# Mutating a minibinder against a bacterial ArsR family transcriptional regulator

The starting design was an 89-residue minibinder, modelled with four helices and a short strand against a bacterial ArsR family transcriptional regulator. All structures and outcomes here are model predictions, with no experimental testing.

Target: MNDQCCQIFHALGDKTRLKILELLKEKEICVTDICTHFDMTQPSISHHLDILKRAGLVSSEKRGREVYYTFKKDILVECCGKQFSVFDLALKPK

Starting design: GSEFEEYEVEPMSREEVIKKLEKNLEKEKDLVNRLMLMASLYVLKKKKPIKIEYVFDAVEEVRKKYPNLSEESLEEILAFVTAVYLYVR

A model of the two together, with the target as the first chain:
């Protein structure tokens, strides 16, 4: 099993992390704005973001005083693409 | 006017994906593959708007019904259903 795909699958196993990815689905968002969607401390959200980042599911960029996060949708296609092909699904990230 | 992204790979509609998943389920014999298909169908057949919480709910039902599945298999199912959710409109 690909080590990065194992990390990706594990990172997806948390409801908070899935909700973070849903927020990032359409656009990049700074960490401050991500935190407004949760009843959690910023260090706790940053911990989840670090897990996602280490798995390659998100990337971050400092822009001025804020850190922006981007969902790396292509990595899921790389890990799930064989199964998409087996099921004859034509699904690709936007 | 501007063009939509329609000229890339044409995204399958929700209804088209549902039909494909159902067709695959008719012939699929591998338990993990069957669960991927069934959980994806569960999510896609929910009332709009489809929520990421439905993905987690579907996988938790799999965990309850198949307590002997490995954690690796559950994670694979979750990843597949999440990808379907994210790429289907």
């Amino acid at each position: 099993m690909n080590d990065q795909c194992c990390q990706i699958f594990h990172a997806l196993g948390d409801k908070t992390r899935l909700k973070i990815l849903e927020l990032l689905k359409e656009k990049e968002i700074c960490v401050t704005d991500i935190c407004t969607h949760f009843d959690m401390t910023q260090p706790s959200i940053s911990h989840h973001l670090d897990i996602l980042k280490r798995a390659g599911l998100v990337s971050s960029e400092k822009r001025g005083r804020e850190v922006y996060y981007t969902f790396k949708k292509d990595i899921l296609v790389e890990c799930c693409g064989k199964q998409f092909s087996v099921f004859d699904l034509a699904l690709k990230p936007k | 006017g501007s063009e939509f992204e329609e000229y890339e790979v044409e995204p399958m509609s929700r209804e088209e994906v549902i039909k494909k998943l159902e067709k695959n389920l008719e012939k699929e014999k591998d338990l993990v593959n069957r669960l991927m298909l069934m959980a994806s169908l569960y999510v896609l057949k929910k009332k709009k708007p489809i929520k990421i919480e439905y993905v987690f709910d579907a996988v938790e039902e799999v965990r309850k019904k198949y307590p002997n599945l490995s954690e690796e298999s559950l994670e694979e199912i979750l990843a597949f259903v999440t990808a379907v959710y994210l790429y289907v409109r």

Binder helices 1 and 2 gathered around target F87 and L89, while helix 3 lay along target K15, L18 and K19. Helix 4 ran from target F9 past F84 to F71. Below, the parent sequence means the best design so far, and residues belong to the binder unless marked as the target's.

## 1. M12I + N33F + E53H

This design came out behind in the prediction. Loop residue 12 kept target A90 but lost L89. F33 in helix 2 traded a hydrogen bond to target Q83 for packing, and H53 in helix 3 gave up the salt bridge to target K19. The pose shifted, and the lost polar pairings may have contributed.

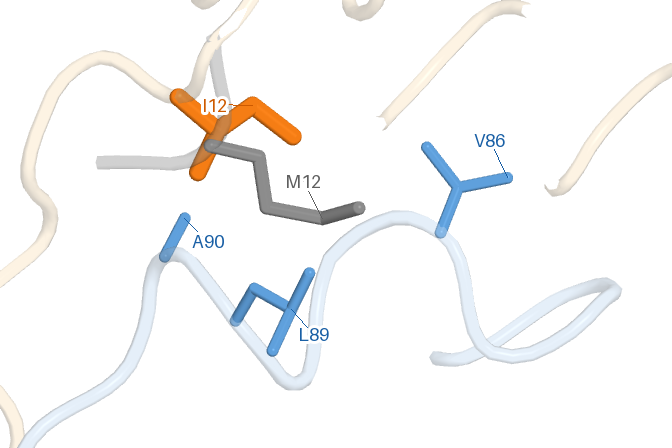
M12I near target V86, L89 and A90, with the old side chain gray, the new one orange and target residues blue. In every panel, a dashed line is a polar contact in that particular model; only those that persist from model to model count as bonds in the text.

## 2. M12I + L37M + F80Y

Computed binding went down, and the pose moved. I12 held only target L89, and M37 in helix 2 left target F87. In helix 4, Y80 retained target F84 but lost Q83 and F87. Stripping hydrophobic cover from target F87 was a plausible cost.

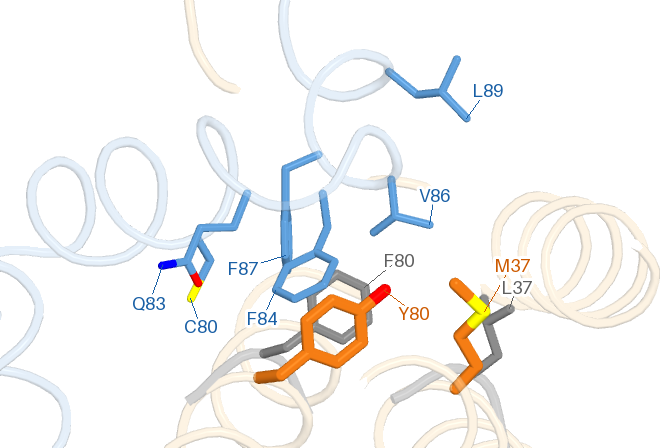
F80Y and L37M with target Q83, F84 and F87.

## 3. E3N + E6K

The prediction was essentially unchanged. Neither N-terminal loop position made steady target contact before or after, which probably explains why charge mattered so little.

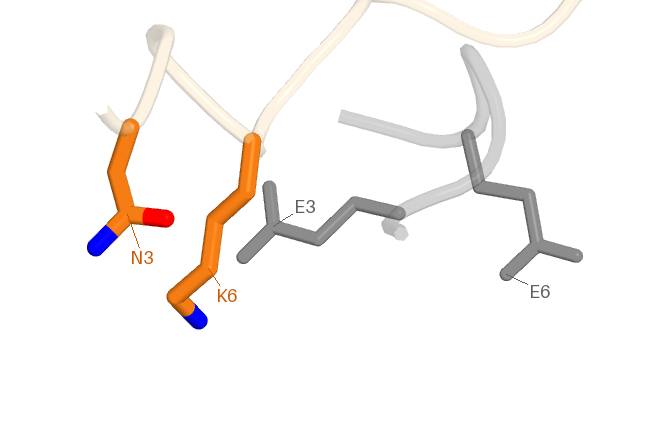
E3N and E6K, with no target residue close enough to draw.

## 4. E6K + E8N

Computed binding stayed level. Position 6 and strand position 8 remained without stable partners. Elsewhere, V84 picked up target F84, while V88 let go of target L91.

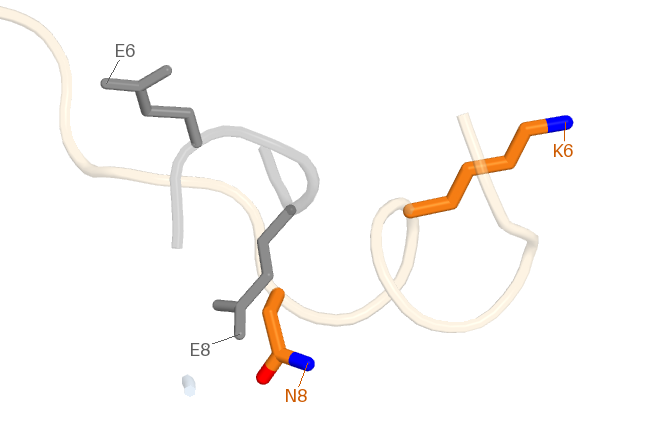
E8N and E6K, with no target residue within drawing range.

## 5. N33Y + F56I

The calculation showed no real preference. Y33 lost the hydrogen bond to target Q83 but packed against Q83 and F87, and E76 gained a bond to that glutamine. In helix 3, the smaller I56 dropped target D14 while keeping K15 and L18.

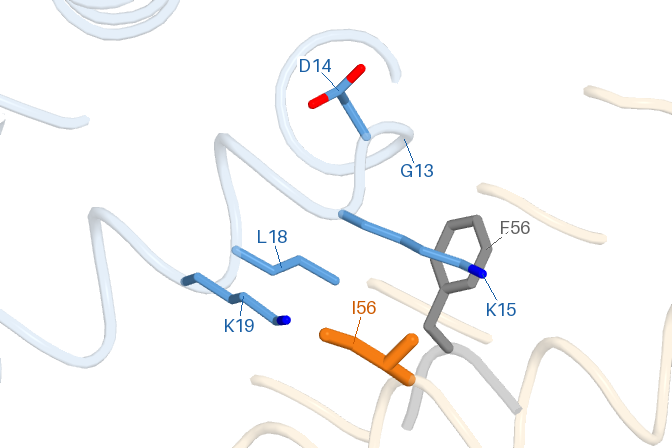
F56I beside target D14, K15 and L18.

## 6. L78M + F80L

These helix 4 mutations were computed to be unfavorable. L78 had rested against target L12 and G13, whereas M78 only grazed L12 and L18. L80 kept the phenylalanine's partners, but N33 lost target Q83 and F87. The flexible methionine and smaller leucine may have fitted less snugly.

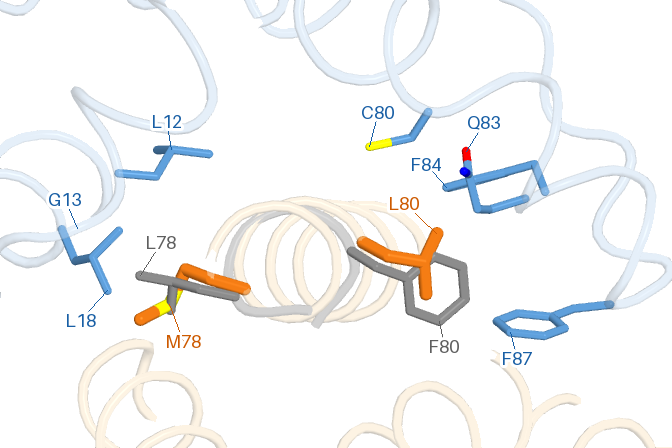
F80L and L78M with target L12, G13, F84 and F87.

## 7. F80A + Y85F + Y87N

The result was a predicted loss, with a shifted pose. In helix 4, A80 no longer reached target F84, and F85 lacked the hydroxyl that had bonded to target E22. N87 gave up tyrosine's hydrogen bond to the target K73 backbone and its broad packing, including target V77 and F84. Removing so much aromatic surface probably hurt.

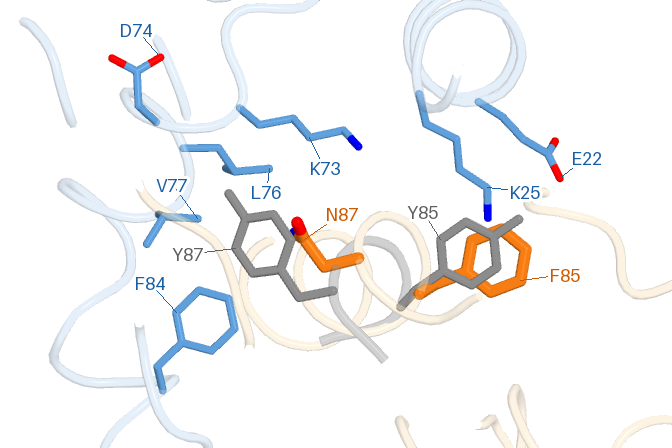
Y87N and Y85F near target E22, K73, V77 and F84.

## 8. E10S + E53Q + E75D

The calculation disfavored this design. Loop position 10 remained peripheral, and Q53 exchanged the salt bridge to target K19 for a hydrogen bond to K15. In helix 4, the shorter D75 lost target H10 and merely brushed F9. The new bond apparently did not compensate.

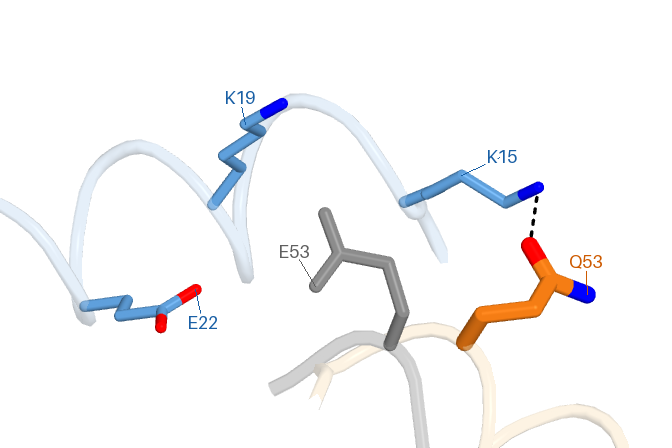
E53Q with target K15, K19 and E22.

## 9. V17H + E76D + L86Q

Computed binding fell sharply. No reliable pose emerged, so the new contacts are unknown. V17 in helix 1 had skimmed target L89 and L91. In helix 4, E76 had touched target F9, and L86 had packed against target K25 and F71. Making positions 17 and 86 polar could have disturbed the fold or the interface.

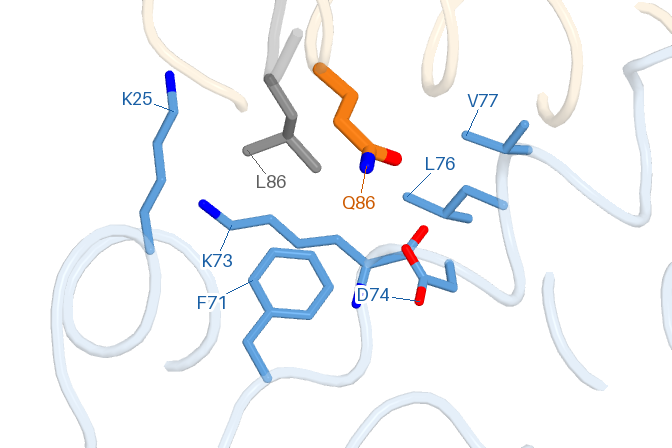
L86Q near target K25, F71 and K73.

## 10. L37F + A79R

The predicted loss was large, and the model could not place the binder confidently. L37 had met target F87, and A79 in helix 4 had sat against target F9. Both replacements were bulkier, so crowding is plausible, though the contacts cannot confirm it.

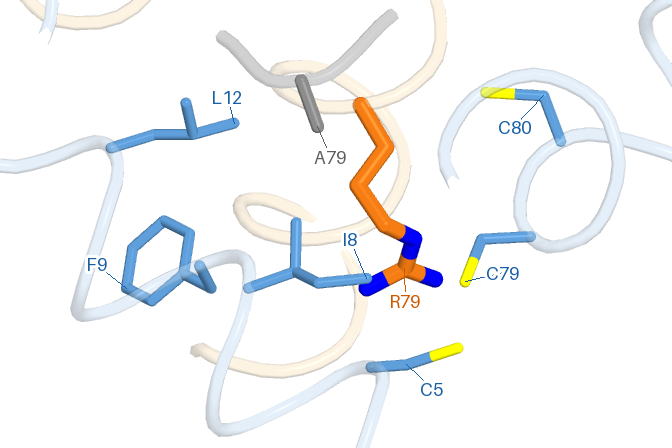
A79R near target F9, L12 and C80.

## 11. M36R + E75L

This design roughly tied in the prediction. R36 in helix 2 kept methionine's packing against target Q83 and F87, presumably through its aliphatic stem. L75 still covered target F9 and H10 without the hydrogen bond, suggesting that packing could suffice there.

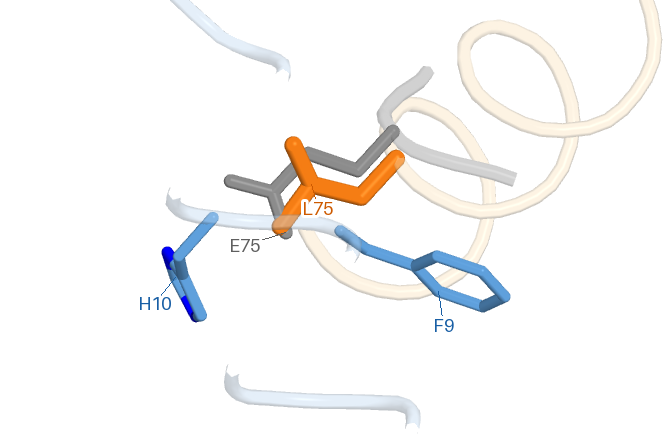
E75L beside target F9 and H10.

## 12. T82Q + V84F + Y85E

This helix 4 combination was disfavored by the calculation. Positions 82 and 84 went from glancing contacts to packing against target L18 and L89, respectively. E85 formed a salt bridge with target K25, but put negative charge beside target E22, formerly tyrosine's hydrogen-bond partner. Repulsion may have offset the gains, and the starting design remained the parent sequence.

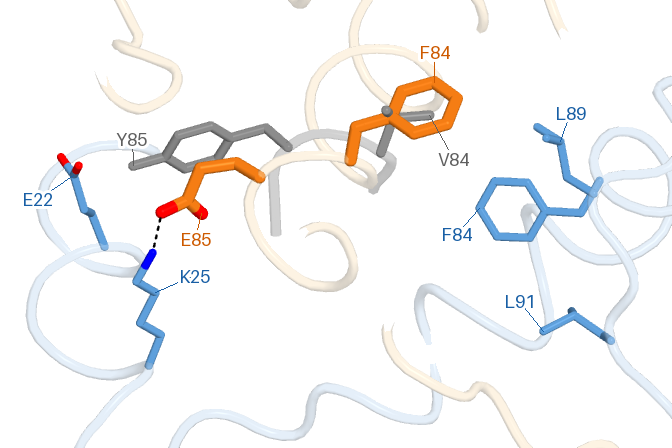
Y85E and V84F with target E22, K25, F84 and L89.

## 13. E6K + E10I + L86F

This design came out ahead in the prediction and became the parent sequence. F86 kept leucine's partners, target K25 and F71, and added L21, E22 and K73. Its ring seemed to fill a recess lined by hydrophobic groups and the stems of charged side chains, although neighboring Y87 lost target K73.

I10, previously a peripheral glutamate, packed against target A90 and K92. The backbones of K6, E8 and I10 bonded to those of target K94, K92 and A90, respectively, as in an antiparallel sheet. Isoleucine favors extended backbones and may have helped. However, the bonds at positions 6 and 8 also appeared in designs 2 and 7, so they neither required lysine nor guaranteed a gain. No single mutation can take the credit.

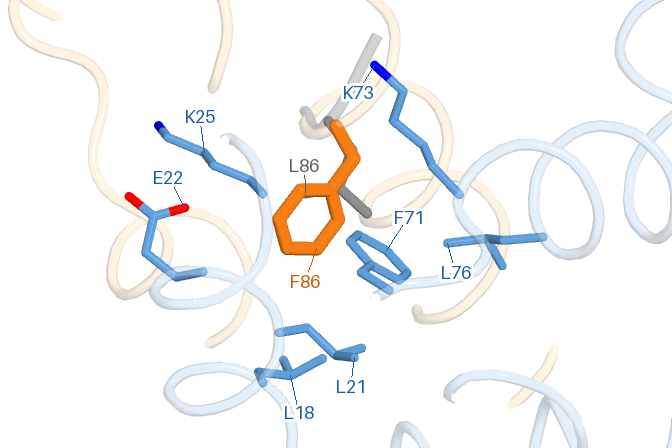
L86F among target L21, E22, K25, F71 and K73.

## 14. A79K + F80Y + R89K

Against the new parent sequence, this was computed to be strongly unfavorable. K79 added target L12 to alanine's contact with F9, but Y80 lost target Q83, F84 and L89, keeping only F87. Position 89 had no steady partner either way. As in design 10, a long cation at position 79 may have been hard to accommodate, and Y80 repeated its reduced packing from design 2.

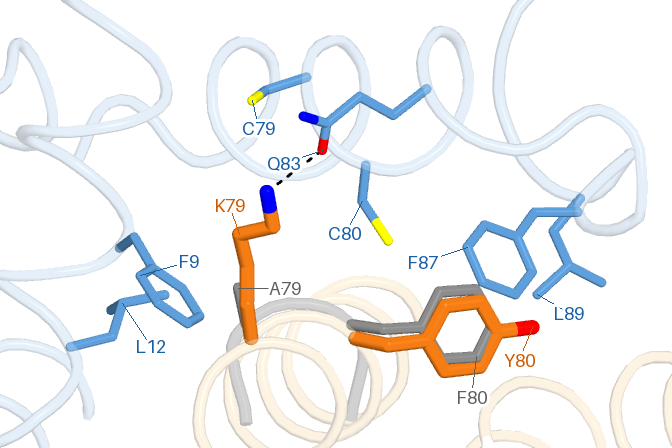
F80Y and A79K with target F9, L12, Q83 and F87.

## 15. F56I + L78N

Computed binding went up, and both mutations entered the parent sequence. I56 traded target D14 for K19 while keeping K15 and L18, and E53 lost its salt bridge. N78 replaced leucine's packing against target L12 with a hydrogen bond to that residue's backbone, a job well suited to a short amide. F56I had featured in the neutral design 5, which hints at N78, but the background and companion mutation differed.

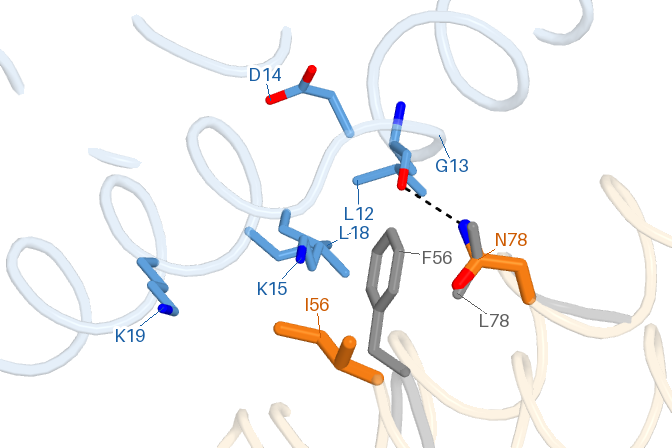
F56I and L78N with target L12, K15, L18 and K19.

## 16. N24Q + E53R + F86L

This design fell far behind in the prediction and was discarded. In helix 1, the longer Q24 kept packing against target F87 but lost the hydrogen bond to its backbone. R53 lost contact with target K19, perhaps through charge repulsion. L86 retreated to target K25 and F71, surrendering L21, E22 and K73. That fits a useful role for the ring without isolating it.

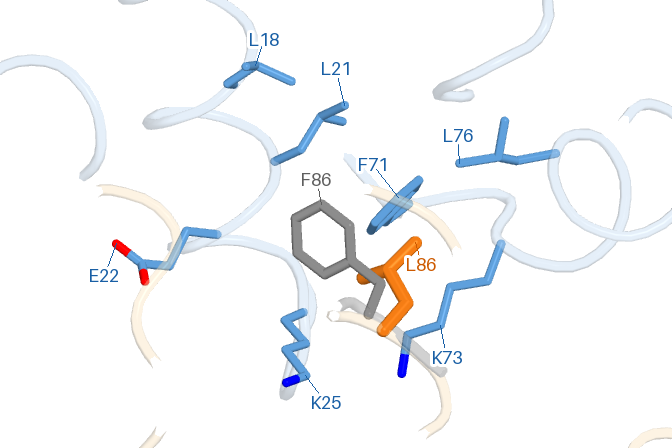
F86L among target L21, E22, K25, F71 and K73.

## The final design and what this target wants

Design 15 was the best overall, carrying E6K + E10I + F56I + L78N + L86F. Its predicted binding was far better than the starting design's, with a confidently modelled interface.

Final design: GSEFEKYEVIPMSREEVIKKLEKNLEKEKDLVNRLMLMASLYVLKKKKPIKIEYVIDAVEEVRKKYPNLSEESLEEINAFVTAVYFYVR

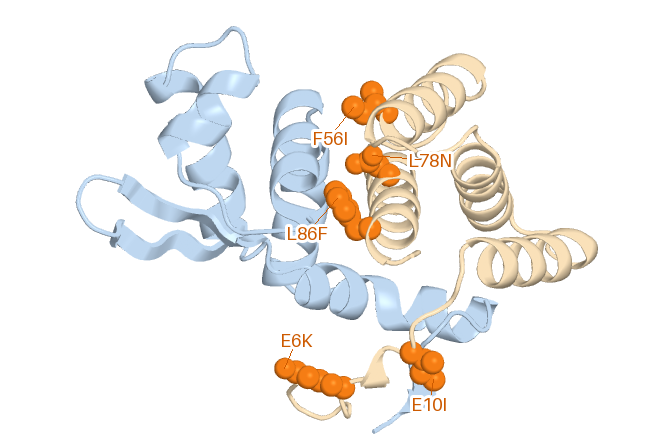
The final complex, with the target pale blue, the binder pale orange and side chains that differ from the start as orange spheres.

Because mutations came in groups, preferences at individual positions are inferences. The predictions favor hydrophobic cover over target F84, F87 and L89, supplied by M12, L21, L37, F80 and Y87. They also favor an aromatic ring at position 86 beside target L21 and F71, and an extended segment, including I10, paired with the target's C-terminal tail.

The favored polar contacts come from short amides, N24 and N78, reaching the target backbone, and from the Y85 hydroxyl meeting target E22. Position 79 appears best kept small, and position 56 accepts isoleucine or phenylalanine against target L18. Positions 3, 6, 8 and 36 seem more forgiving.

The predictions argue against long cations at position 79, replacing F80, and shrinking the aromatics at 86 or 87. They also discourage like-charge pairings, such as glutamate at 85 beside target E22 or arginine at 53 near target K19.